Designing a minibinder against pathogen-related protein from Myida

Target sequence: MDDKTNPQTPVRSFIEEPDIQWRYGKPNFEVVDRAYLAGKIRNHPVGSLEKTVENLVKTWEMESTHKMHEKDWQSVDKKVFFLQSNGGRKFNLAEQIQMGNYNLFFHDSVLYNSDLTSDESLHLFQEAFNHGFPWEVLDVISGPPKVCFTWRHWGKFEGPYNGFEPTGKTLEMTGFCVVNVTEDLKIQSIDVFFDPHALILKLMGCQPFTKWQCPFVQLRK

Starting design: DDDIVKNLNLYNLSKNVIVQALKLLIYYLQEYDDDDDMKKLAKELKKVEKKDDDGIYDLAKKIIKRAMKHGFTEEELKELFKEMDKKIKN

Modelled complex:
Amino acid sequence: MDDKTNPQTPVRSFIEEPDIQWRYGKPNFEVVDRAYLAGKIRNHPVGSLEKTVENLVKTWEMESTHKMHEKDWQSVDKKVFFLQSNGGRKFNLAEQIQMGNYNLFFHDSVLYNSDLTSDESLHLFQEAFNHGFPWEVLDVISGPPKVCFTWRHWGKFEGPYNGFEPTGKTLEMTGFCVVNVTEDLKIQSIDVFFDPHALILKLMGCQPFTKWQCPFVQLRK
Amino acid sequence: DDDIVKNLNLYNLSKNVIVQALKLLIYYLQEYDDDDDMKKLAKELKKVEKKDDDGIYDLAKKIIKRAMKHGFTEEELKELFKEMDKKIKN
Repeated sequence: MDDKTNPQTPVRSFIEEPDIQWRYGKPNFEVVDRAYLAGKIRNHPVGSLEKTVENLVKTWEMESTHKMHEKDWQSVDKKVFFLQSNGGRKFNLAEQIQMGNYNLFFHDSVLYNSDLTSDESLHLFQEAFNHGFPWEVLDVISGPPKVCFTWRHWGKFEGPYNGFEPTGKTLEMTGFCVVNVTEDLKIQSIDVFFDPHALILKLMGCQPFTKWQCPFVQLRK
Repeated sequence: DDDIVKNLNLYNLSKNVIVQALKLLIYYLQEYDDDDDMKKLAKELKKVEKKDDDGIYDLAKKIIKRAMKHGFTEEELKELFKEMDKKIKN
């Protein structure tokens, strides 16, 4: 009965706002939050900077996946917002809403097709990680106005990915974010840094193909 | 050598098997080939993946010939596609 009073349970601002046009109906985070609480490796104290950053990330994640219209977003400074992954191009708010998070994160990966629709891209990962694919803020290096933190994103590979059979193993990706915010914690920009191939190779069951394990084969000329 | 698509048995593979194998081949080639050229090939592959036509075989031929210039043998490429076929359920 007290799981909802657990101070480690994620909090998402603006989920109870009236008149939201939700992309998939009002979101239910019970499954992903159970996976988060079971697998997280940090305990961010109530009132800490780390807890504030966690709440910011969880709120942005909810809005970016579930809110169809700019008017309903409350986590970003809509005038200036952009997202950039691994030093690639900058995507504005309209592009993020149209494309979805994974198309932006993996835009420059040769192993991923960022021409998927937003719905297709989200479904691809939700199906593979069908019991949750949570984000965790790890270490917060600096606070506002330029928030810097490490993160992990993990789940059990229990459903198919592009026809690849699930292994049942927990897969994880890690990375770093630089987030500029206003004084009232509206996100102005997100710069995400991570290896854009590592998770996808794991989903494909590629422990480096034999070519990677014999690097000198290509030098037989 | 003129019919490398036939020699590698690509006509007997699903489009998804071919696409995923070519993605891995481009990923591998990024270590040895021109970054801009590999990005162009990856872009072409994204477009062919979404289309319902035979463009995949022409693109496969392009990528395979590029790999063979870097020392991939026909036998190694056969194994790549064969292993990919084992990993993907239809």

All structures and outcomes here are computed, so any change in binding is a prediction rather than a measurement.

1. The first variant changes Leu24 to Asp in the binder's helix 2, and predicted binding is greatly reduced. The leucine packs against the target's Cys206, whereas the aspartate only grazes the target's Leu111, Leu201 and Met204. A charged carboxylate is costly to strip of water, and these nonpolar neighbors probably offer little in return. The starting sequence remains the working design.

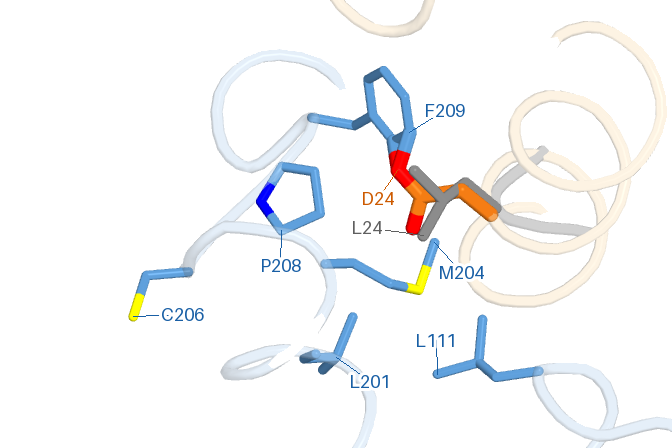
Leu24 to Asp, with the old side chain in gray, the new one in orange and target residues, including Leu111, Leu201, Met204 and Cys206, in blue. Throughout, dashed lines are the polar contacts of just the one model drawn; a bond that most other predictions lack is treated as absent in the text.

2. Phe72 to Leu, in a binder loop, leaves predicted binding about the same. The phenylalanine has no consistent contact with the target, while the leucine rests against the target's Trp212. A new hydrophobic contact is not automatically a gain, and Phe72 stays.

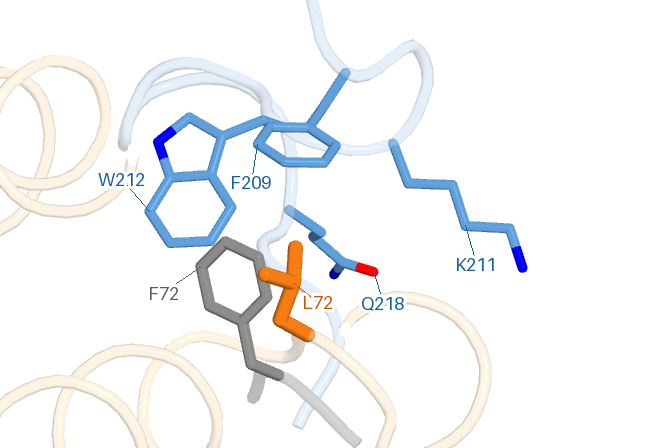
Phe72 to Leu, near the target's Phe209, Lys211 and Trp212.

3. Lys39 to Glu in helix 3, together with Gly55 to Ile in helix 4, is predicted to boost binding. Neither position holds a steady target contact before or after, and the binder's Ala42 loses its packing on the target's Val110, so the contacts do not explain the gain. Replacing a flexible glycine may steady a helix, and reversing a charge alters the electrostatics, but the two effects cannot be separated here. Both substitutions enter the working design.

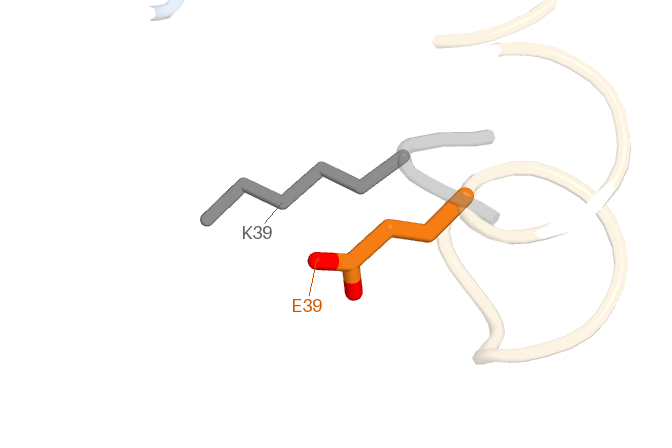
Lys39 to Glu, with no target residue close enough to be drawn.

4. With Glu31 to Arg in helix 2, the variant performs on a par with the working design in silico. Neither side chain engages the target steadily, which may be why a charge reversal matters so little. Elsewhere, the binder's Lys46 gains a hydrogen bond to the target's Ser114, without evident benefit. The substitution is not kept.

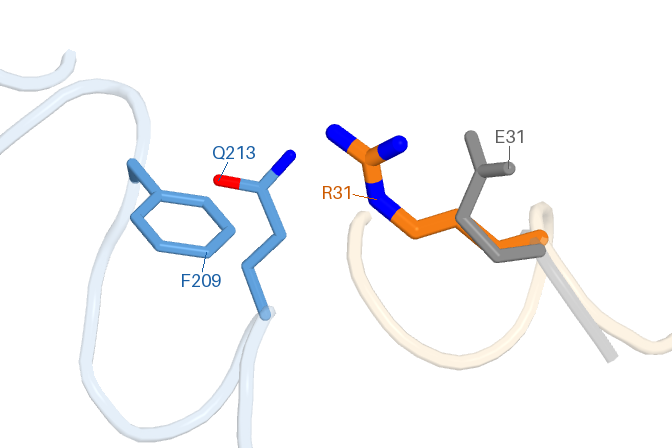
Glu31 to Arg, near the target's Phe209 and Gln213.

5. Glu31 to Asp also leaves predicted affinity essentially unchanged. The shorter acid, like the glutamate, makes no lasting target contact. Position 31 thus appears tolerant of changes in both length and charge, and the working design retains Glu31.

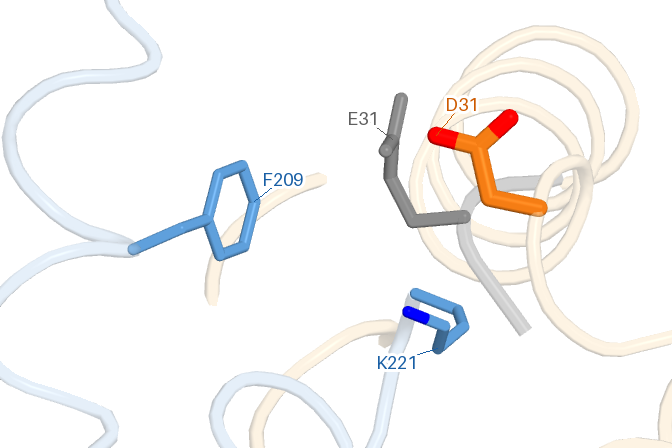
Glu31 to Asp, near the target's Phe209 and Lys221.

6. Leu25 to Trp, in helix 2, underperforms in silico. Neither residue contacts the target consistently, yet the interface shifts: the binder's Lys46 stops packing on the target's Asn113, while its Lys89 gains a salt bridge to the target's Glu165. One possible reading is that the bulky indole disturbs the binder's own packing and hence its fit. Leu25 is retained.

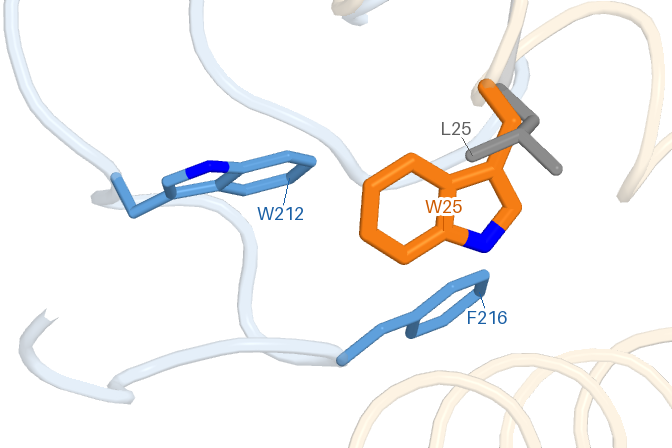
Leu25 to Trp, near the target's Trp212 and Phe216.

7. For Lys46 to Arg in helix 3, predicted binding is about level with the working design. Both residues pack on the target's Asn113 and hydrogen-bond to it through their own backbone. Arginine gives up the lysine's hydrogen bond to the backbone of the target's His107, but packs on the target's Asp115 and forms a salt bridge with it. The exchange seems to be an even one, and Lys46 stays.

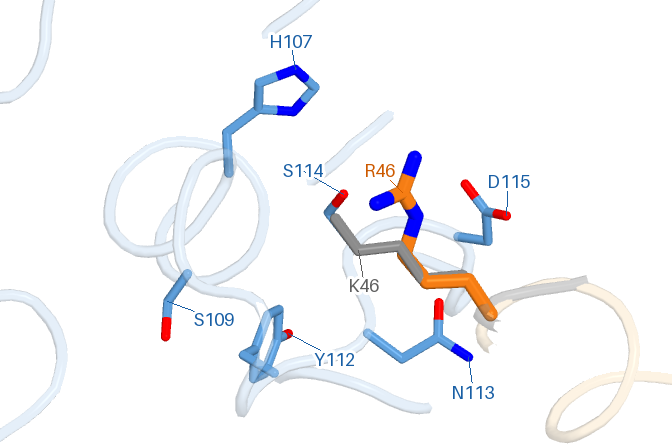
Lys46 to Arg, beside the target's His107, Asn113 and Asp115.

8. This variant combines Glu31 to Asp with Lys61 to Gln in helix 4, and is neither superior nor inferior by the score. Neither site has a stable contact with the target in either form. Since Asp31 is neutral alone, the positive charge at position 61 also looks dispensable. Neither substitution is carried forward.

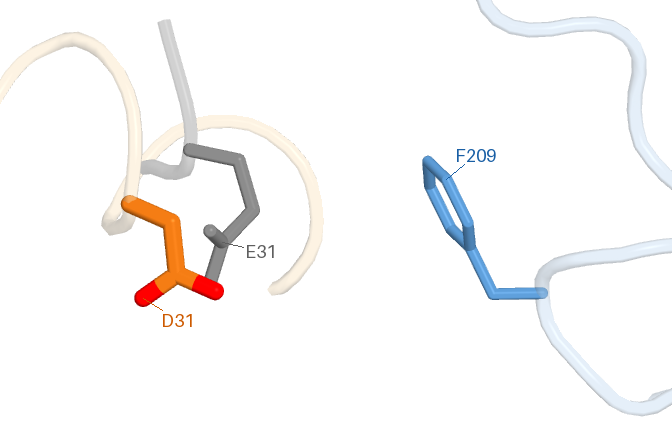
Glu31 to Asp, near the target's Phe209.

9. Leu25 to Val makes little difference to predicted binding. Valine, like leucine, forms no steady contact with the target. Set beside the tryptophan variant, this suggests that the position accepts a smaller aliphatic side chain more readily than a large aromatic one. The working design is unaltered.

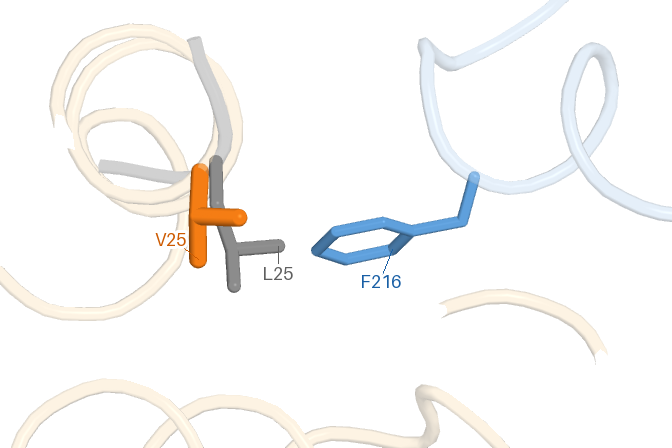
Leu25 to Val, near the target's Phe216.

10. When helix 2 carries Tyr32 to Glu, predicted affinity holds roughly steady. The tyrosine has no regular partner on the target, whereas the glutamate packs against the target's Lys211, though without a salt bridge. Meanwhile the binder's Phe72 loses a contact it makes with the target's Phe216 in the working design. These changes may offset each other or simply be minor, and Tyr32 stays.

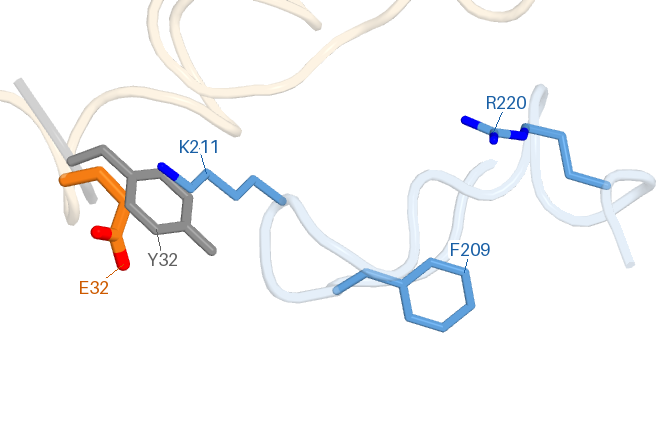
Tyr32 to Glu, near the target's Phe209, Lys211 and Arg220.

11. Gln20 to Glu and Glu31 to Asp, both in helix 2, are together predicted to diminish binding. Glu20 keeps the glutamine's packing on the target's Phe164 and adds a hydrogen bond to the target's Asn162, while position 31 still has no steady contact. The binder's Lys89 gains a salt bridge to the target's Glu165, and its Phe72 leaves the target's Phe216. Because Asp31 is neutral alone, suspicion falls on Glu20, whose charge may sit poorly against an aromatic ring. Both substitutions are dropped.

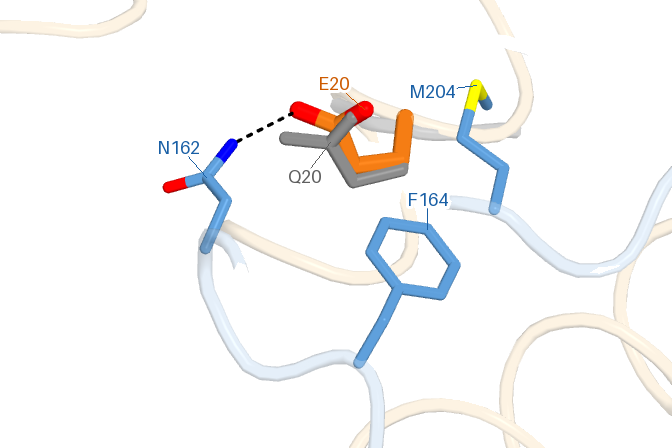
Gln20 to Glu, beside the target's Asn162, Phe164 and Met204.

12. Glu79 to Pro, in helix 5, has no appreciable effect on predicted binding. Neither residue touches the target consistently in this comparison. Proline lacks the backbone NH that a helix uses for hydrogen bonding, so a penalty would be plausible, and the contacts do not say why none appears. Glu79 remains.

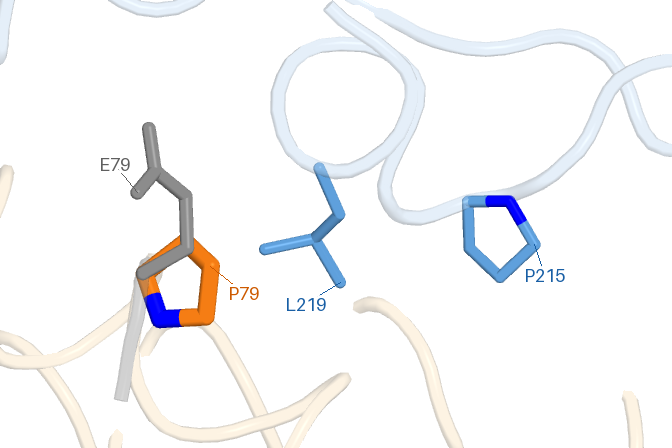
Glu79 to Pro, near the target's Pro215 and Leu219.

13. Pairing Tyr28 to Gln in helix 2 with Glu76 to Asp in helix 5 gives about the same result in silico. The tyrosine lies against the target's Phe209, Cys214 and Phe216, while the glutamine meets its Trp212 instead. Glu76 packs on the target's Leu219, whereas the aspartate just brushes its Pro215 and Phe216. Such a neutral reshuffle suggests that the target's C-terminal stretch is not held in one particular way. Neither substitution is adopted.

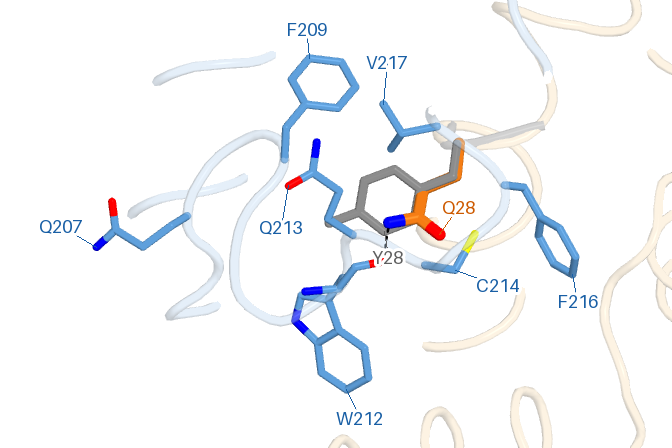
Tyr28 to Gln, near the target's Phe209, Trp212, Cys214 and Phe216.

14. Glu83 to Asp, in helix 5, outperforms the working design in silico. The glutamate has no steady contact, and the aspartate only lightly touches the target's Lys211. More happens elsewhere: the binder's Tyr27, Tyr28 and Lys87 gain packing on the target's Pro208, Thr210 and Cys206, respectively, while its Phe72 loses the target's Phe216. The shorter acid may let this stretch of the target settle closer to the binder. Asp83 joins the working design.

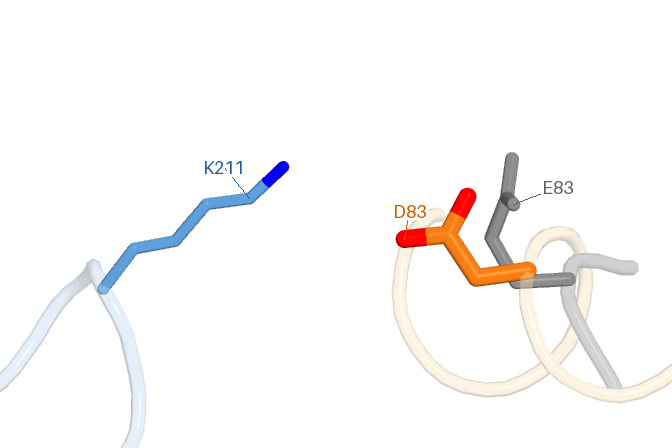
Glu83 to Asp, beside the target's Lys211.

15. With Lys23 to Ala in helix 2 and Ile88 to Trp in the binder's final loop, predicted affinity decreases sharply. Alanine touches the target's Val110 in place of Leu111, where the lysine's long chain packs. Tryptophan keeps the isoleucine's contacts with the target's Gly163 and Phe164 and adds Asn162. The binder's Asn16 loses its hydrogen bond to that Asn162, and its Lys46 loses both packing and hydrogen bonding with the target's Asn113. New contacts from the binder's Lys46 to the target's Ser109 backbone, and from its Met84 to the target's Met204, apparently fail to compensate. Either substitution could be responsible, and neither is kept.

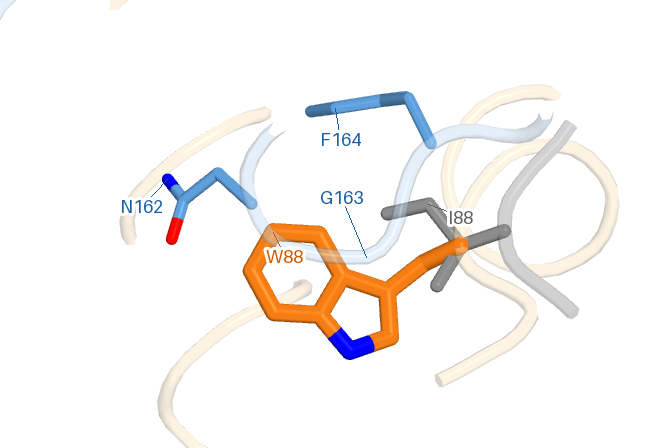
Ile88 to Trp, beside the target's Asn162, Gly163 and Phe164.

16. Tyr11 to Arg, in a binder loop, combined with Glu76 to Asp, leaves predicted binding much as it is. Position 11 makes no lasting target contact with either side chain. Glu76 now packs on the target's Trp212, and aspartate does the same, so the length of this acid seems unimportant. The working design stands.

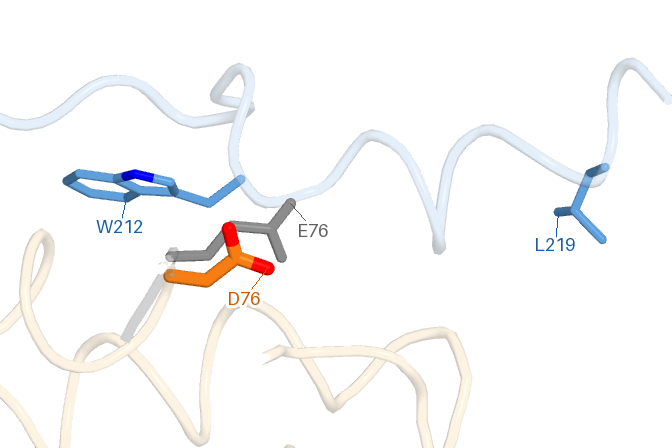
Glu76 to Asp, near the target's Trp212 and Leu219.

17. Asn16 to Lys, in helix 2, is inferior by the score. Lysine preserves the hydrogen bond to the backbone of the target's Asn162 and adds packing on that residue. However, the binder's Lys46 trades its hold on the target's Asn113 for contacts with Ser109 and Val110, and the binder's Leu80 comes away from the target's Trp212. The longer, charged side chain may shift how the whole binder sits. Asn16 is retained.

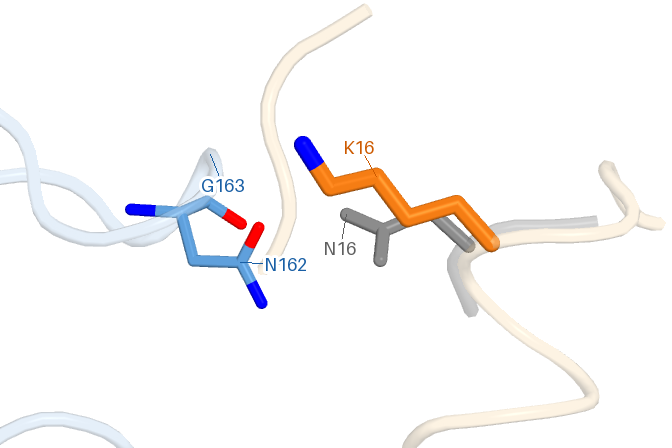
Asn16 to Lys, beside the target's Asn162 and Gly163.

The best design overall is variant 14, which carries Lys39 to Glu, Gly55 to Ile and Glu83 to Asp. It far outperforms the starting design in silico, and its interface is modelled with confidence.

Final design: DDDIVKNLNLYNLSKNVIVQALKLLIYYLQEYDDDDDMEKLAKELKKVEKKDDDIIYDLAKKIIKRAMKHGFTEEELKELFKDMDKKIKN

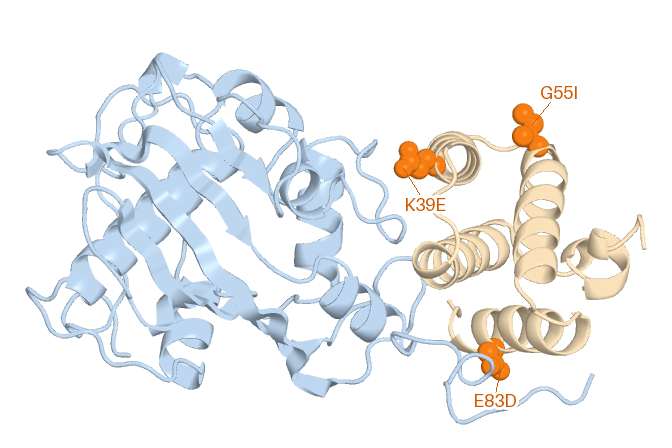
The final complex, with the target in pale blue, the binder in pale orange and the side chains that differ from the start as orange spheres.

The predictions favor a binder whose helix 2 covers the target's nonpolar surface. The binder's Leu24 meets the target's Cys206, and its Lys23, Ile26, Tyr27 and Gln30 lie across the target's Val110, Leu111, His197, Leu201 and Pro208. Position 24 appears to need a hydrophobic side chain. Around the target's Asn162 to Phe164, the predictions favor the neutral amides Asn16 and Gln20, supported by packing from the binder's Met84, Lys87 and Ile88.

On helix 3, either lysine or arginine suits position 46, with the binder's Glu49 also bonding to the target's Asn113 and its Lys50 pairing with the target's Glu120. Packing between position 46 and Asn113 is lost in three unfavorable variants, so it looks worth preserving. Helix 5 meets the target's Lys211 and Trp212, and here the shorter acid is preferred at binder position 83, while positions 76 and 79 appear tolerant. Away from the interface, Glu39 and Ile55 are favored as a pair.

The predictions argue against Asp24, Trp25, Lys16, Glu20 (tested only alongside Asp31) and the combination of Ala23 with Trp88. Several of these add a local contact and still lose, so each substitution is best judged by its predicted effect on the whole interface.